Q: What surface of the target does the binder cover?

A: The target is a YCII-related domain-containing protein from a Verrucomicrobiota bacterium, possibly just one domain of it. The surface in question spans helices, loops and parts of strands, mixing hydrophobic and charged side chains. All structures and outcomes here come from computation, not experiment.

Q: The target sequence is: MYVLRLVPRLYSDSNWTKEDETVLERHFARFQEATKSGQLILAGRTKEPGDKTFGIAIFEAPDETAARAFMQADPAVAGGLMTAELHPFAVALERKNP

The binder, a nanobody numbered sequentially along its chain, starts as: QVQLQESGGGLVQAGGSLRLSCTYSGQGSRTRSQGWFRQAPGKERETVATIEPMIGDTQYADAVKGRFTISRDNAKDTVYLEMNSLKPEDTAVYYCASGGFFADWDEDANWGQGTQVTVSS

The two are predicted to dock like this:
Amino acid sequence: MYVLRLVPRLYSDSNWTKEDETVLERHFARFQEATKSGQLILAGRTKEPGDKTFGIAIFEAPDETAARAFMQADPAVAGGLMTAELHPFAVALERKNP
Amino acid sequence: QVQLQESGGGLVQAGGSLRLSCTYSGQGSRTRSQGWFRQAPGKERETVATIEPMIGDTQYADAVKGRFTISRDNAKDTVYLEMNSLKPEDTAVYYCASGGFFADWDEDANWGQGTQVTVSS
Repeated sequence: MYVLRLVPRLYSDSNWTKEDETVLERHFARFQEATKSGQLILAGRTKEPGDKTFGIAIFEAPDETAARAFMQADPAVAGGLMTAELHPFAVALERKNP
Repeated sequence: QVQLQESGGGLVQAGGSLRLSCTYSGQGSRTRSQGWFRQAPGKERETVATIEPMIGDTQYADAVKGRFTISRDNAKDTVYLEMNSLKPEDTAVYYCASGGFFADWDEDANWGQGTQVTVSS
């Protein structure tokens, strides 16, 4: 699992550039593909103001090195839109079907 | 930099239907919250329906649930409001707006000029 937070520049919607929006689109597309492959279990974002909102990505990786590489390859992280923090995580409960 | 143009307003009898359209130009509509708002004479502007970026989750005011539908056509950069079972209390100027990623509907949002909807009894 990793937690995503916006960099302070992006707390205000007026500061988002076209390039930032393109990076965000690539970020979402990457999560769509990872969901299809089964690597991404769940992703979401809190509905809070920019200085309080955070995203989560719950995913599978063979080890911590692979998990960190997956996190660091996130277009939003690599593109400097968001900071990310990796946490070891176990899925305790999951509903049978969405 | 986002330009918004509403269309589809007019006069309709109670029980009738209208479809409002809002065409966006400029920055990508997929990464921005989009919505319809309305203002009746002497009242404050209120939220009618919103659609979130990317996922496209929708939210509706209680007064319009089950009667109004917001939708988005990304190929045409257009957001629609389908209004069914119209009532006289739906009479207002309807505005489309483009917020940011967080649906911040303040001075930083982009607002259209508005389109009049009048529902006669």

The first candidate changes Gly99 to Ser in the binder's CDR3 loop. What happens?

A: The mutation is predicted to be harmful. Neither the start nor this candidate docks reliably, so no contacts explain it. The start remains the running best.

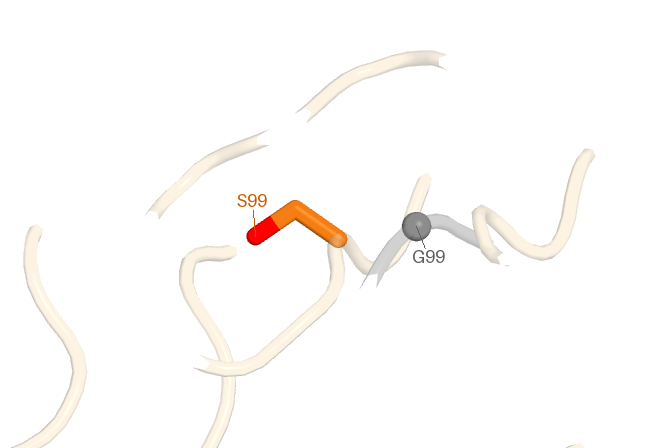
Gly99 to Ser, with no target residue near enough to draw; close-ups show old side chains in gray, new ones in orange and target residues in blue. In every panel, a dashed line is a polar contact in that particular model; the text goes by what most predictions agree on, which may be fewer bonds.

Q: What about Glu52 to Ser and Met54 to Val in CDR2, with Phe102 to Tyr in CDR3?

A: Together they are predicted to be harmful. The binder's placement stays uncertain, and no single mutation can be blamed.

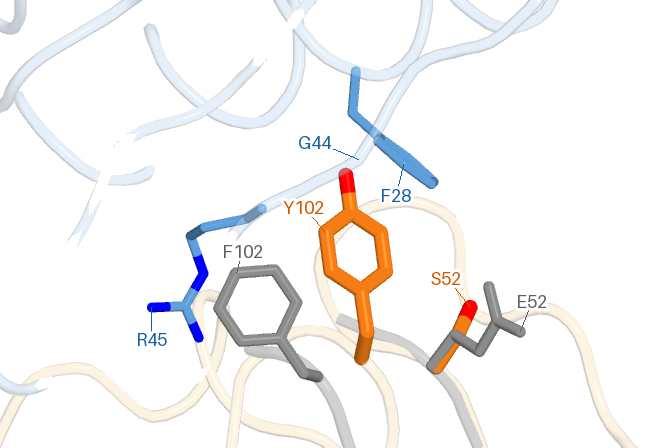
Phe102 to Tyr and Glu52 to Ser, the old binder overlaid on the new pose, with target Phe28, Gly44 and Arg45.

Q: And Gly28 to Asp and Arg30 to Lys in CDR1, plus Phe101 to Tyr in CDR3?

A: This set is predicted to be harmless, but brings no gain. The added acid and hydroxyl leave the docking unresolved.

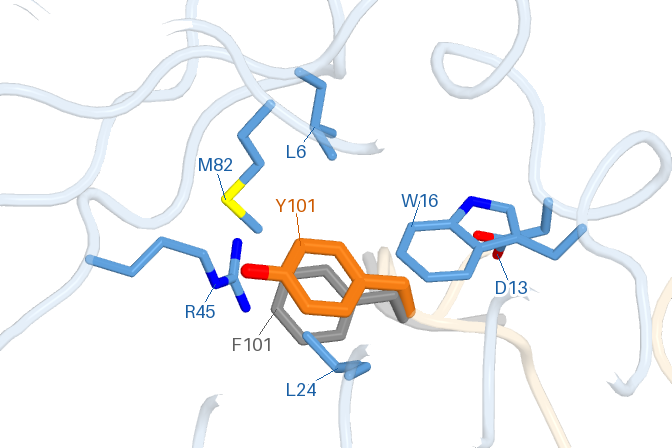
Phe101 to Tyr, with target Leu6, Asp13, Trp16, Leu24 and Arg45.

Q: How do Thr31 to His and Arg32 to Lys in CDR1 fare alongside Phe102 to Asn?

A: The prediction is neutral again. With no dependable interface, that says little about these positions.

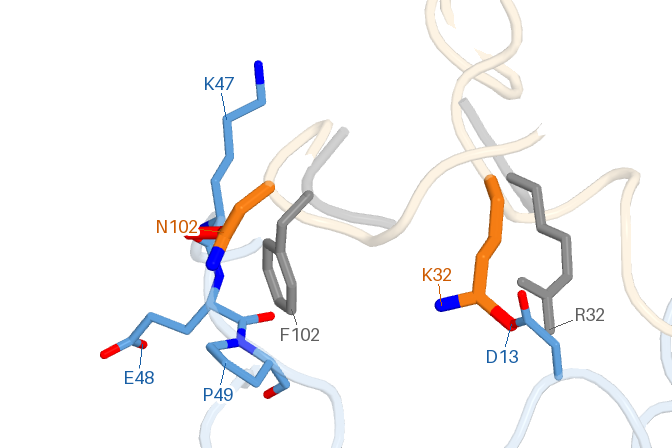
Phe102 to Asn and Arg32 to Lys, the old binder overlaid on the new pose, with target Asp13, Lys47, Glu48 and Pro49.

Q: Suppose Arg32 goes to Glu and Gly99 to Asn?

A: That pair is predicted to be harmful. It reverses a charge and stiffens a flexible position, but without a settled pose the cause is unclear.

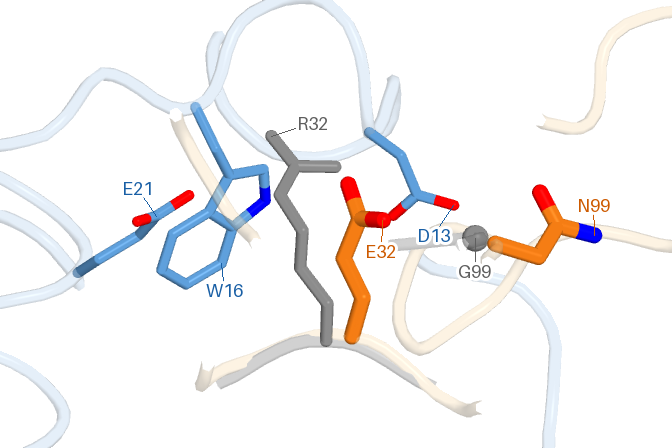
Arg32 to Glu and Gly99 to Asn, with target Asp13, Trp16 and Glu21.

Q: What of Gly28 to Thr, with Asp108 to Leu in CDR3?

A: These are predicted to be harmless. Binder Thr28 hydrogen-bonds to target Glu25, while Leu108 finds no lasting partner. The bond brings no overall gain, so the start is kept.

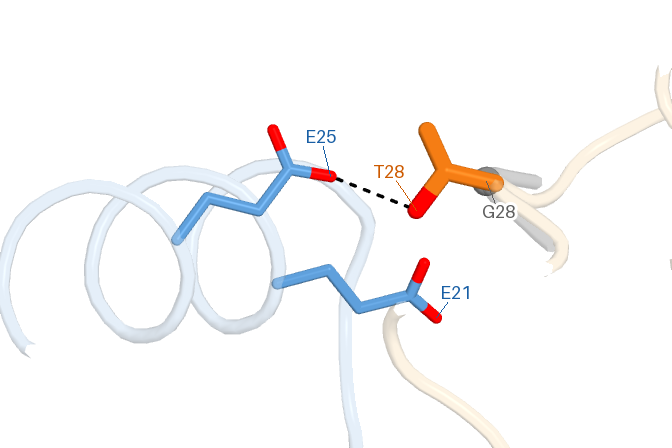
Gly28 to Thr, with target Glu21 and Glu25.

Q: What does Met54 to Leu do?

A: It is predicted to be helpful, and this candidate becomes the running best. The binder now has a defined pose, with Leu54 resting against target Leu24 and Phe28. Leucine is less flexible than methionine and plausibly fits this hydrophobic helix face more snugly.

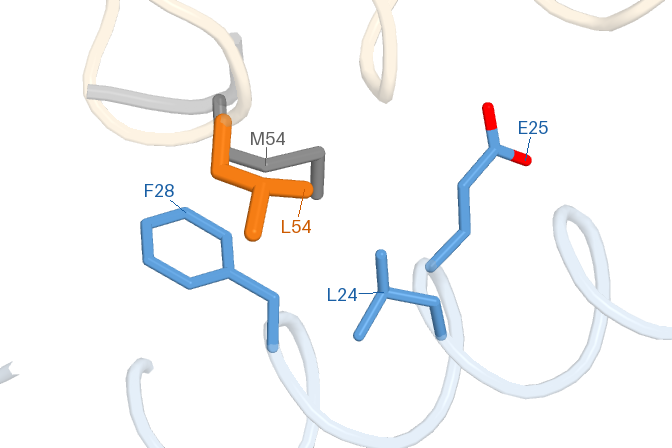
Met54 to Leu, with target Leu24, Glu25 and Phe28.

Q: On that design, how about Phe102 to Val?

A: The swap is predicted to be harmless, though it is not kept. Phe102 lies against target Leu6, Asp13, Gly50 and Thr53, and its backbone hydrogen-bonds to Asp13. Valine retains that bond and the Gly50 contact. Binder Phe101 picks up Leu6, perhaps compensating for the missing ring.

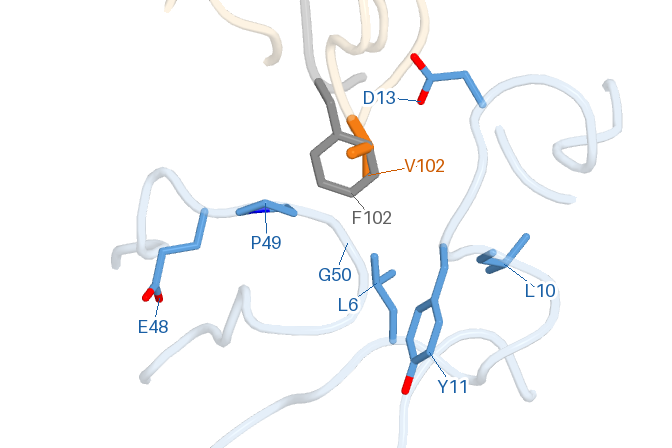
Phe102 to Val, with target Leu6, Leu10, Tyr11, Asp13 and Gly50.

Q: And Arg32 to Lys, with Gly100 to Ser in CDR3?

A: The combination is predicted to be harmful. In the running best, Arg32 forms a salt bridge with target Glu21, and Gly100 grazes target Asp13. Afterwards the docking becomes unreliable. Lysine keeps the charge but lacks arginine's broad hydrogen-bonding tip, although the serine could equally be responsible.

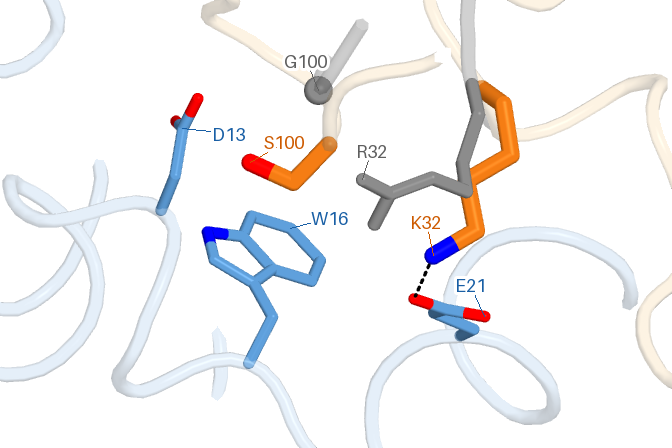
Gly100 to Ser and Arg32 to Lys, with target Asp13, Trp16 and Glu21.

Q: What follows from Leu54 to Ala?

A: A harmful effect is predicted, and the pose is again uncertain. Alanine is probably too short to cover target Leu24 and Phe28 as leucine does.

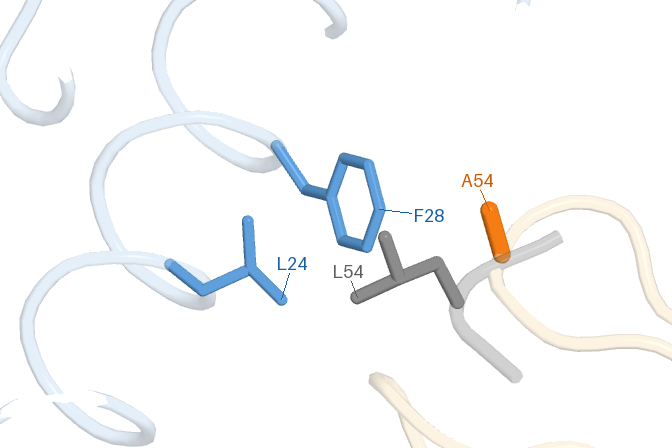
Leu54 to Ala, with target Leu24 and Phe28.

Q: How about Ser33 to Ile in CDR1, with Phe101 to Ile?

A: They are predicted to be very helpful, giving a new running best. Residue 33 has no persistent target contact before or after. Ile101 keeps a backbone hydrogen bond to target Asp13 and contact with Trp16, but trades Leu24 and Arg45 for Glu21.

Elsewhere, binder Glu52 gains a salt bridge with target Arg45, and binder Arg32 bonds to Asp13's backbone. Phe102 leaves Asp13 and Gly50 for Trp16. The loops may be settling into a better arrangement, but neither mutation can take sole credit.

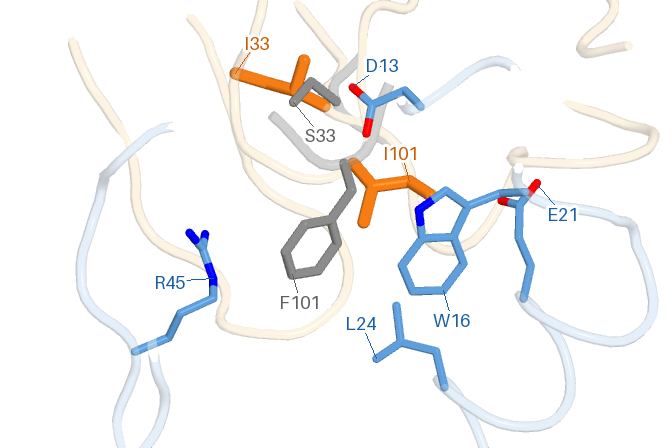
Phe101 to Ile and Ser33 to Ile, with target Asp13, Trp16, Glu21, Leu24 and Arg45.

Q: What about Gly100 to Arg, Ile101 back to Phe, and Ala103 to Ser, all in CDR3?

A: The trio is predicted to be helpful and is carried into the running best. Where glycine only brushed target Asp13, Arg100 forms salt bridges with Asp13 and Glu21 and leans on Trp16. Two acids beside an aromatic ring suit arginine's flat, positive tip.

The pose shifts, and Phe101 sits against target Leu6, Tyr11, Arg45 and Thr53, away from isoleucine's partners. Residue 103 still makes no stable contact. Binder Gln27 exchanges its hydrogen bonds to target Trp16 and Glu21 for Thr22 and the Lys18 backbone, while Gly28's backbone bonds to Glu25. The individual contributions cannot be separated.

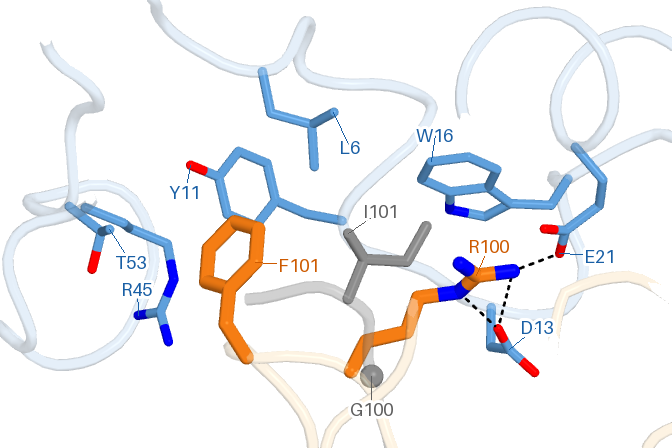
Ile101 to Phe and Gly100 to Arg, the old binder overlaid on the new pose, with target Leu6, Tyr11, Asp13, Trp16, Glu21 and Arg45.

Q: What happens with Gln34 to Val in CDR1?

A: It is predicted to be very harmful. Neither side chain engages the target consistently, yet the binder loses Gln27's bond to Lys18, Arg32's salt bridge with Asp13 and Phe101's contact with Tyr11. Gln34 may support the loops from within.

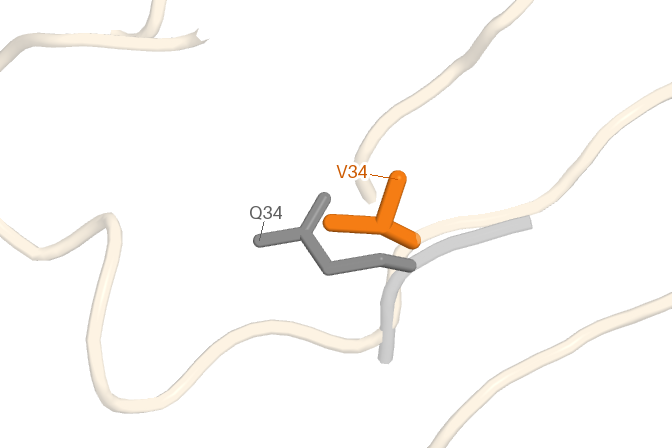
Gln34 to Val, with no target residue near enough to draw.

Q: And Asp57 to Pro in CDR2?

A: This too is predicted to be very harmful. Asp57 forms a salt bridge with target Lys47, which proline cannot replace. Binder Glu52 and Gln59 take up Lys47, but Gln27 loses target Lys18 and Glu21, and Arg32 loses its bridge to Asp13. Both the missing charge and proline's constrained backbone could matter.

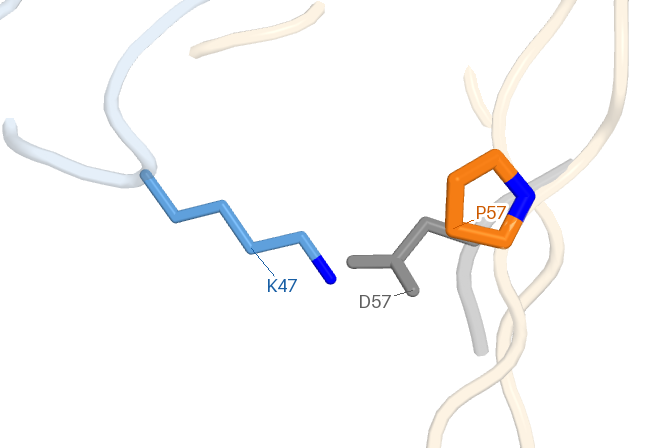
Asp57 to Pro, with target Lys47.

Q: How does Pro53 to Leu in CDR2 fare with Asp106 to Gly and Glu107 to Lys in CDR3?

A: The prediction is very harmful. Pro53 rests on target Phe28, whereas leucine loses that contact and binder Ile55 takes it up. Residues 106 and 107 have no firm target partners either way. Phe102 gains contacts, but CDR1 loses hydrogen bonds to target Thr22 and Glu25. This candidate alone cannot identify the cause.

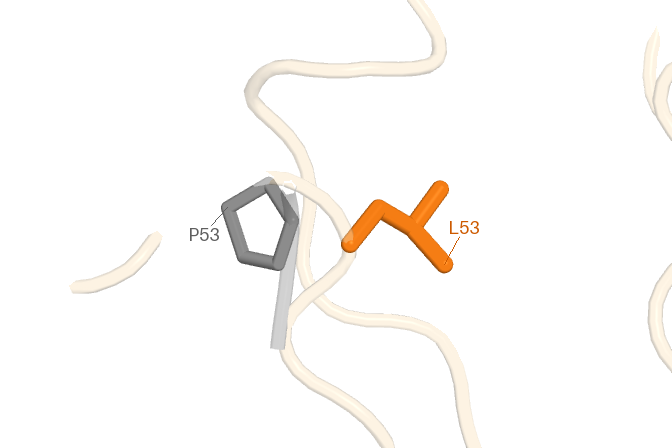
Pro53 to Leu, the old binder overlaid on the new pose, with no target residue near enough to draw.

Q: What of Thr31 to Trp, Ile33 to Trp and Pro53 to Leu?

A: These are predicted to be very harmful together. Thr31 nestles against target Leu24, Glu25 and Phe28; tryptophan trades Glu25 for Arg45. Trp33 loses isoleucine's faint contact with Arg45, and Leu53 again misses Phe28. The pose moves, and although binder Ser29 bonds to target Glu21, Gln27 loses its partners. Crowding by the large rings is possible but unproven.

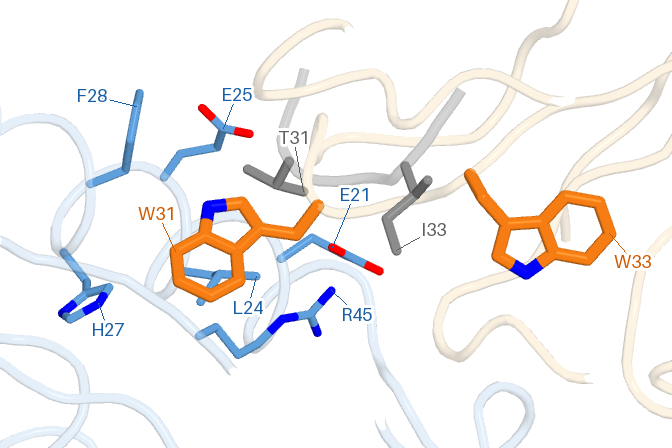
Thr31 to Trp and Ile33 to Trp, with target Glu21, Leu24, Glu25, Phe28 and Arg45.

Q: And Gln34 to Val paired with Glu107 to Lys?

A: The pair is predicted to be harmful, though less so than Val34 alone. Neither position holds the target directly. Binder Gln27 gives up its bonds to target Lys18 and Thr22 for one to Trp16's backbone, and Thr31 bonds to Glu21. These contacts do not explain the milder loss.

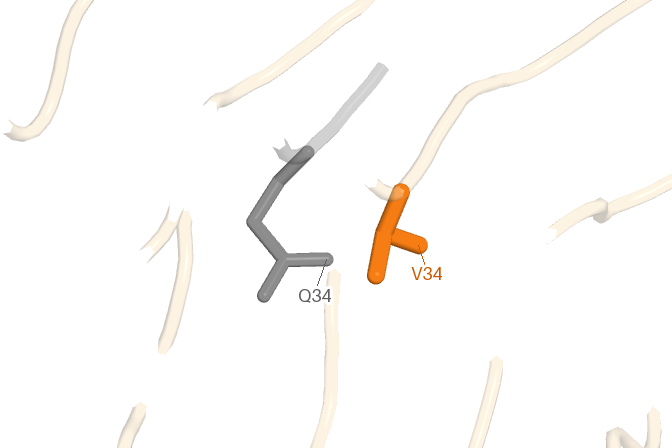
Gln34 to Val, with no target residue near enough to draw.

Q: What about Gly99 to Arg with Asp106 to Gly?

A: They are predicted to be harmless, and the running best stands. Neither position makes a lasting target contact. CDR1 loses bonds to target Lys18, Thr22 and Glu25, while Gln27 finds new contacts along Trp16, Thr17 and Lys18. Its exact bonding pattern therefore seems negotiable.

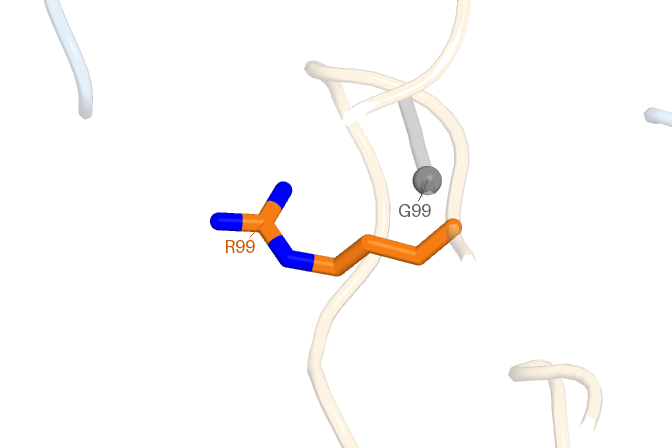
Gly99 to Arg, with no target residue near enough to draw.

Q: What does Pro53 to Leu do by itself?

A: Alone, it is predicted to be very harmful, so it could account for both earlier losses that include it. Target Phe28 again passes to binder Ile55, and Gln27 loses its bonds to target Lys18 and Thr22. Proline's rigid ring probably shapes CDR2 to meet Phe28, which hydrophobicity alone cannot do.

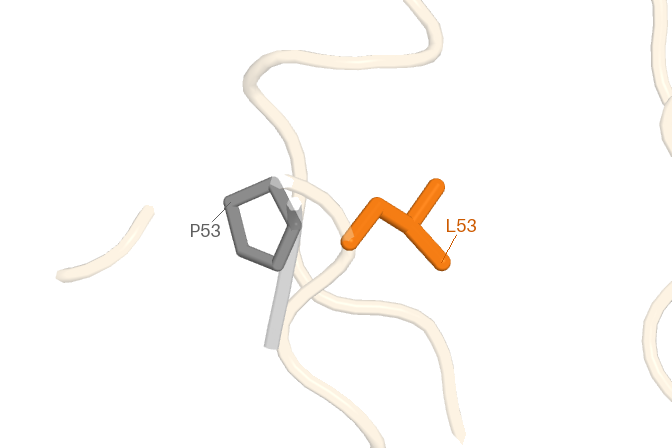
Pro53 to Leu, the old binder overlaid on the new pose, with no target residue near enough to draw.

Q: Which design is best overall?

A: The one carrying Ser33 to Ile, Met54 to Leu, Gly100 to Arg and Ala103 to Ser. It is predicted to be far better than the start, with moderate confidence in its interface.

Its sequence is: QVQLQESGGGLVQAGGSLRLSCTYSGQGSRTRIQGWFRQAPGKERETVATIEPLIGDTQYADAVKGRFTISRDNAKDTVYLEMNSLKPEDTAVYYCASGRFFSDWDEDANWGQGTQVTVSS

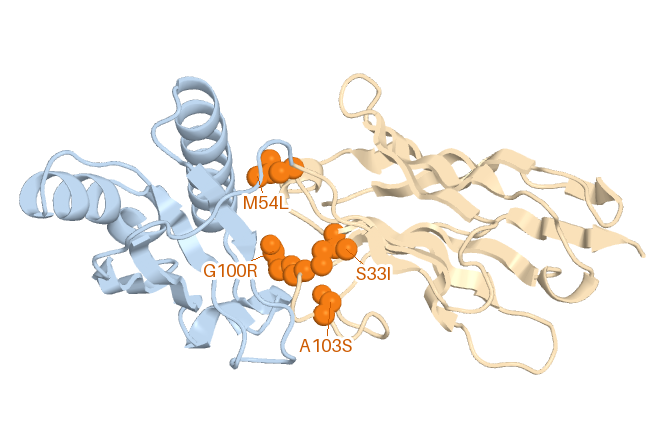
The final complex, with the target pale blue, the binder pale orange and side chains that differ from the start as orange spheres.

Q: So what does this target want from a binder?

A: The predictions favor close hydrophobic cover for target Phe28, supplied by binder Thr31, rigid Pro53 and Leu54. They also favor matched charges: binder Arg32 and Arg100 against target Asp13 and Glu21, and binder Glu52 and Asp57 against target Arg45 and Lys47, respectively.

Binder Phe101 and Phe102 cover the patch around target Leu6 and Tyr11, though smaller hydrophobic side chains are tolerated there in earlier poses. Binder Gln27 and the Gly28 backbone add adaptable hydrogen bonds along the helix.

The predictions argue against leucine at binder position 53, alanine at 54, proline at 57 and valine at 34, where even a residue with no regular target contact appears to hold the interface in shape.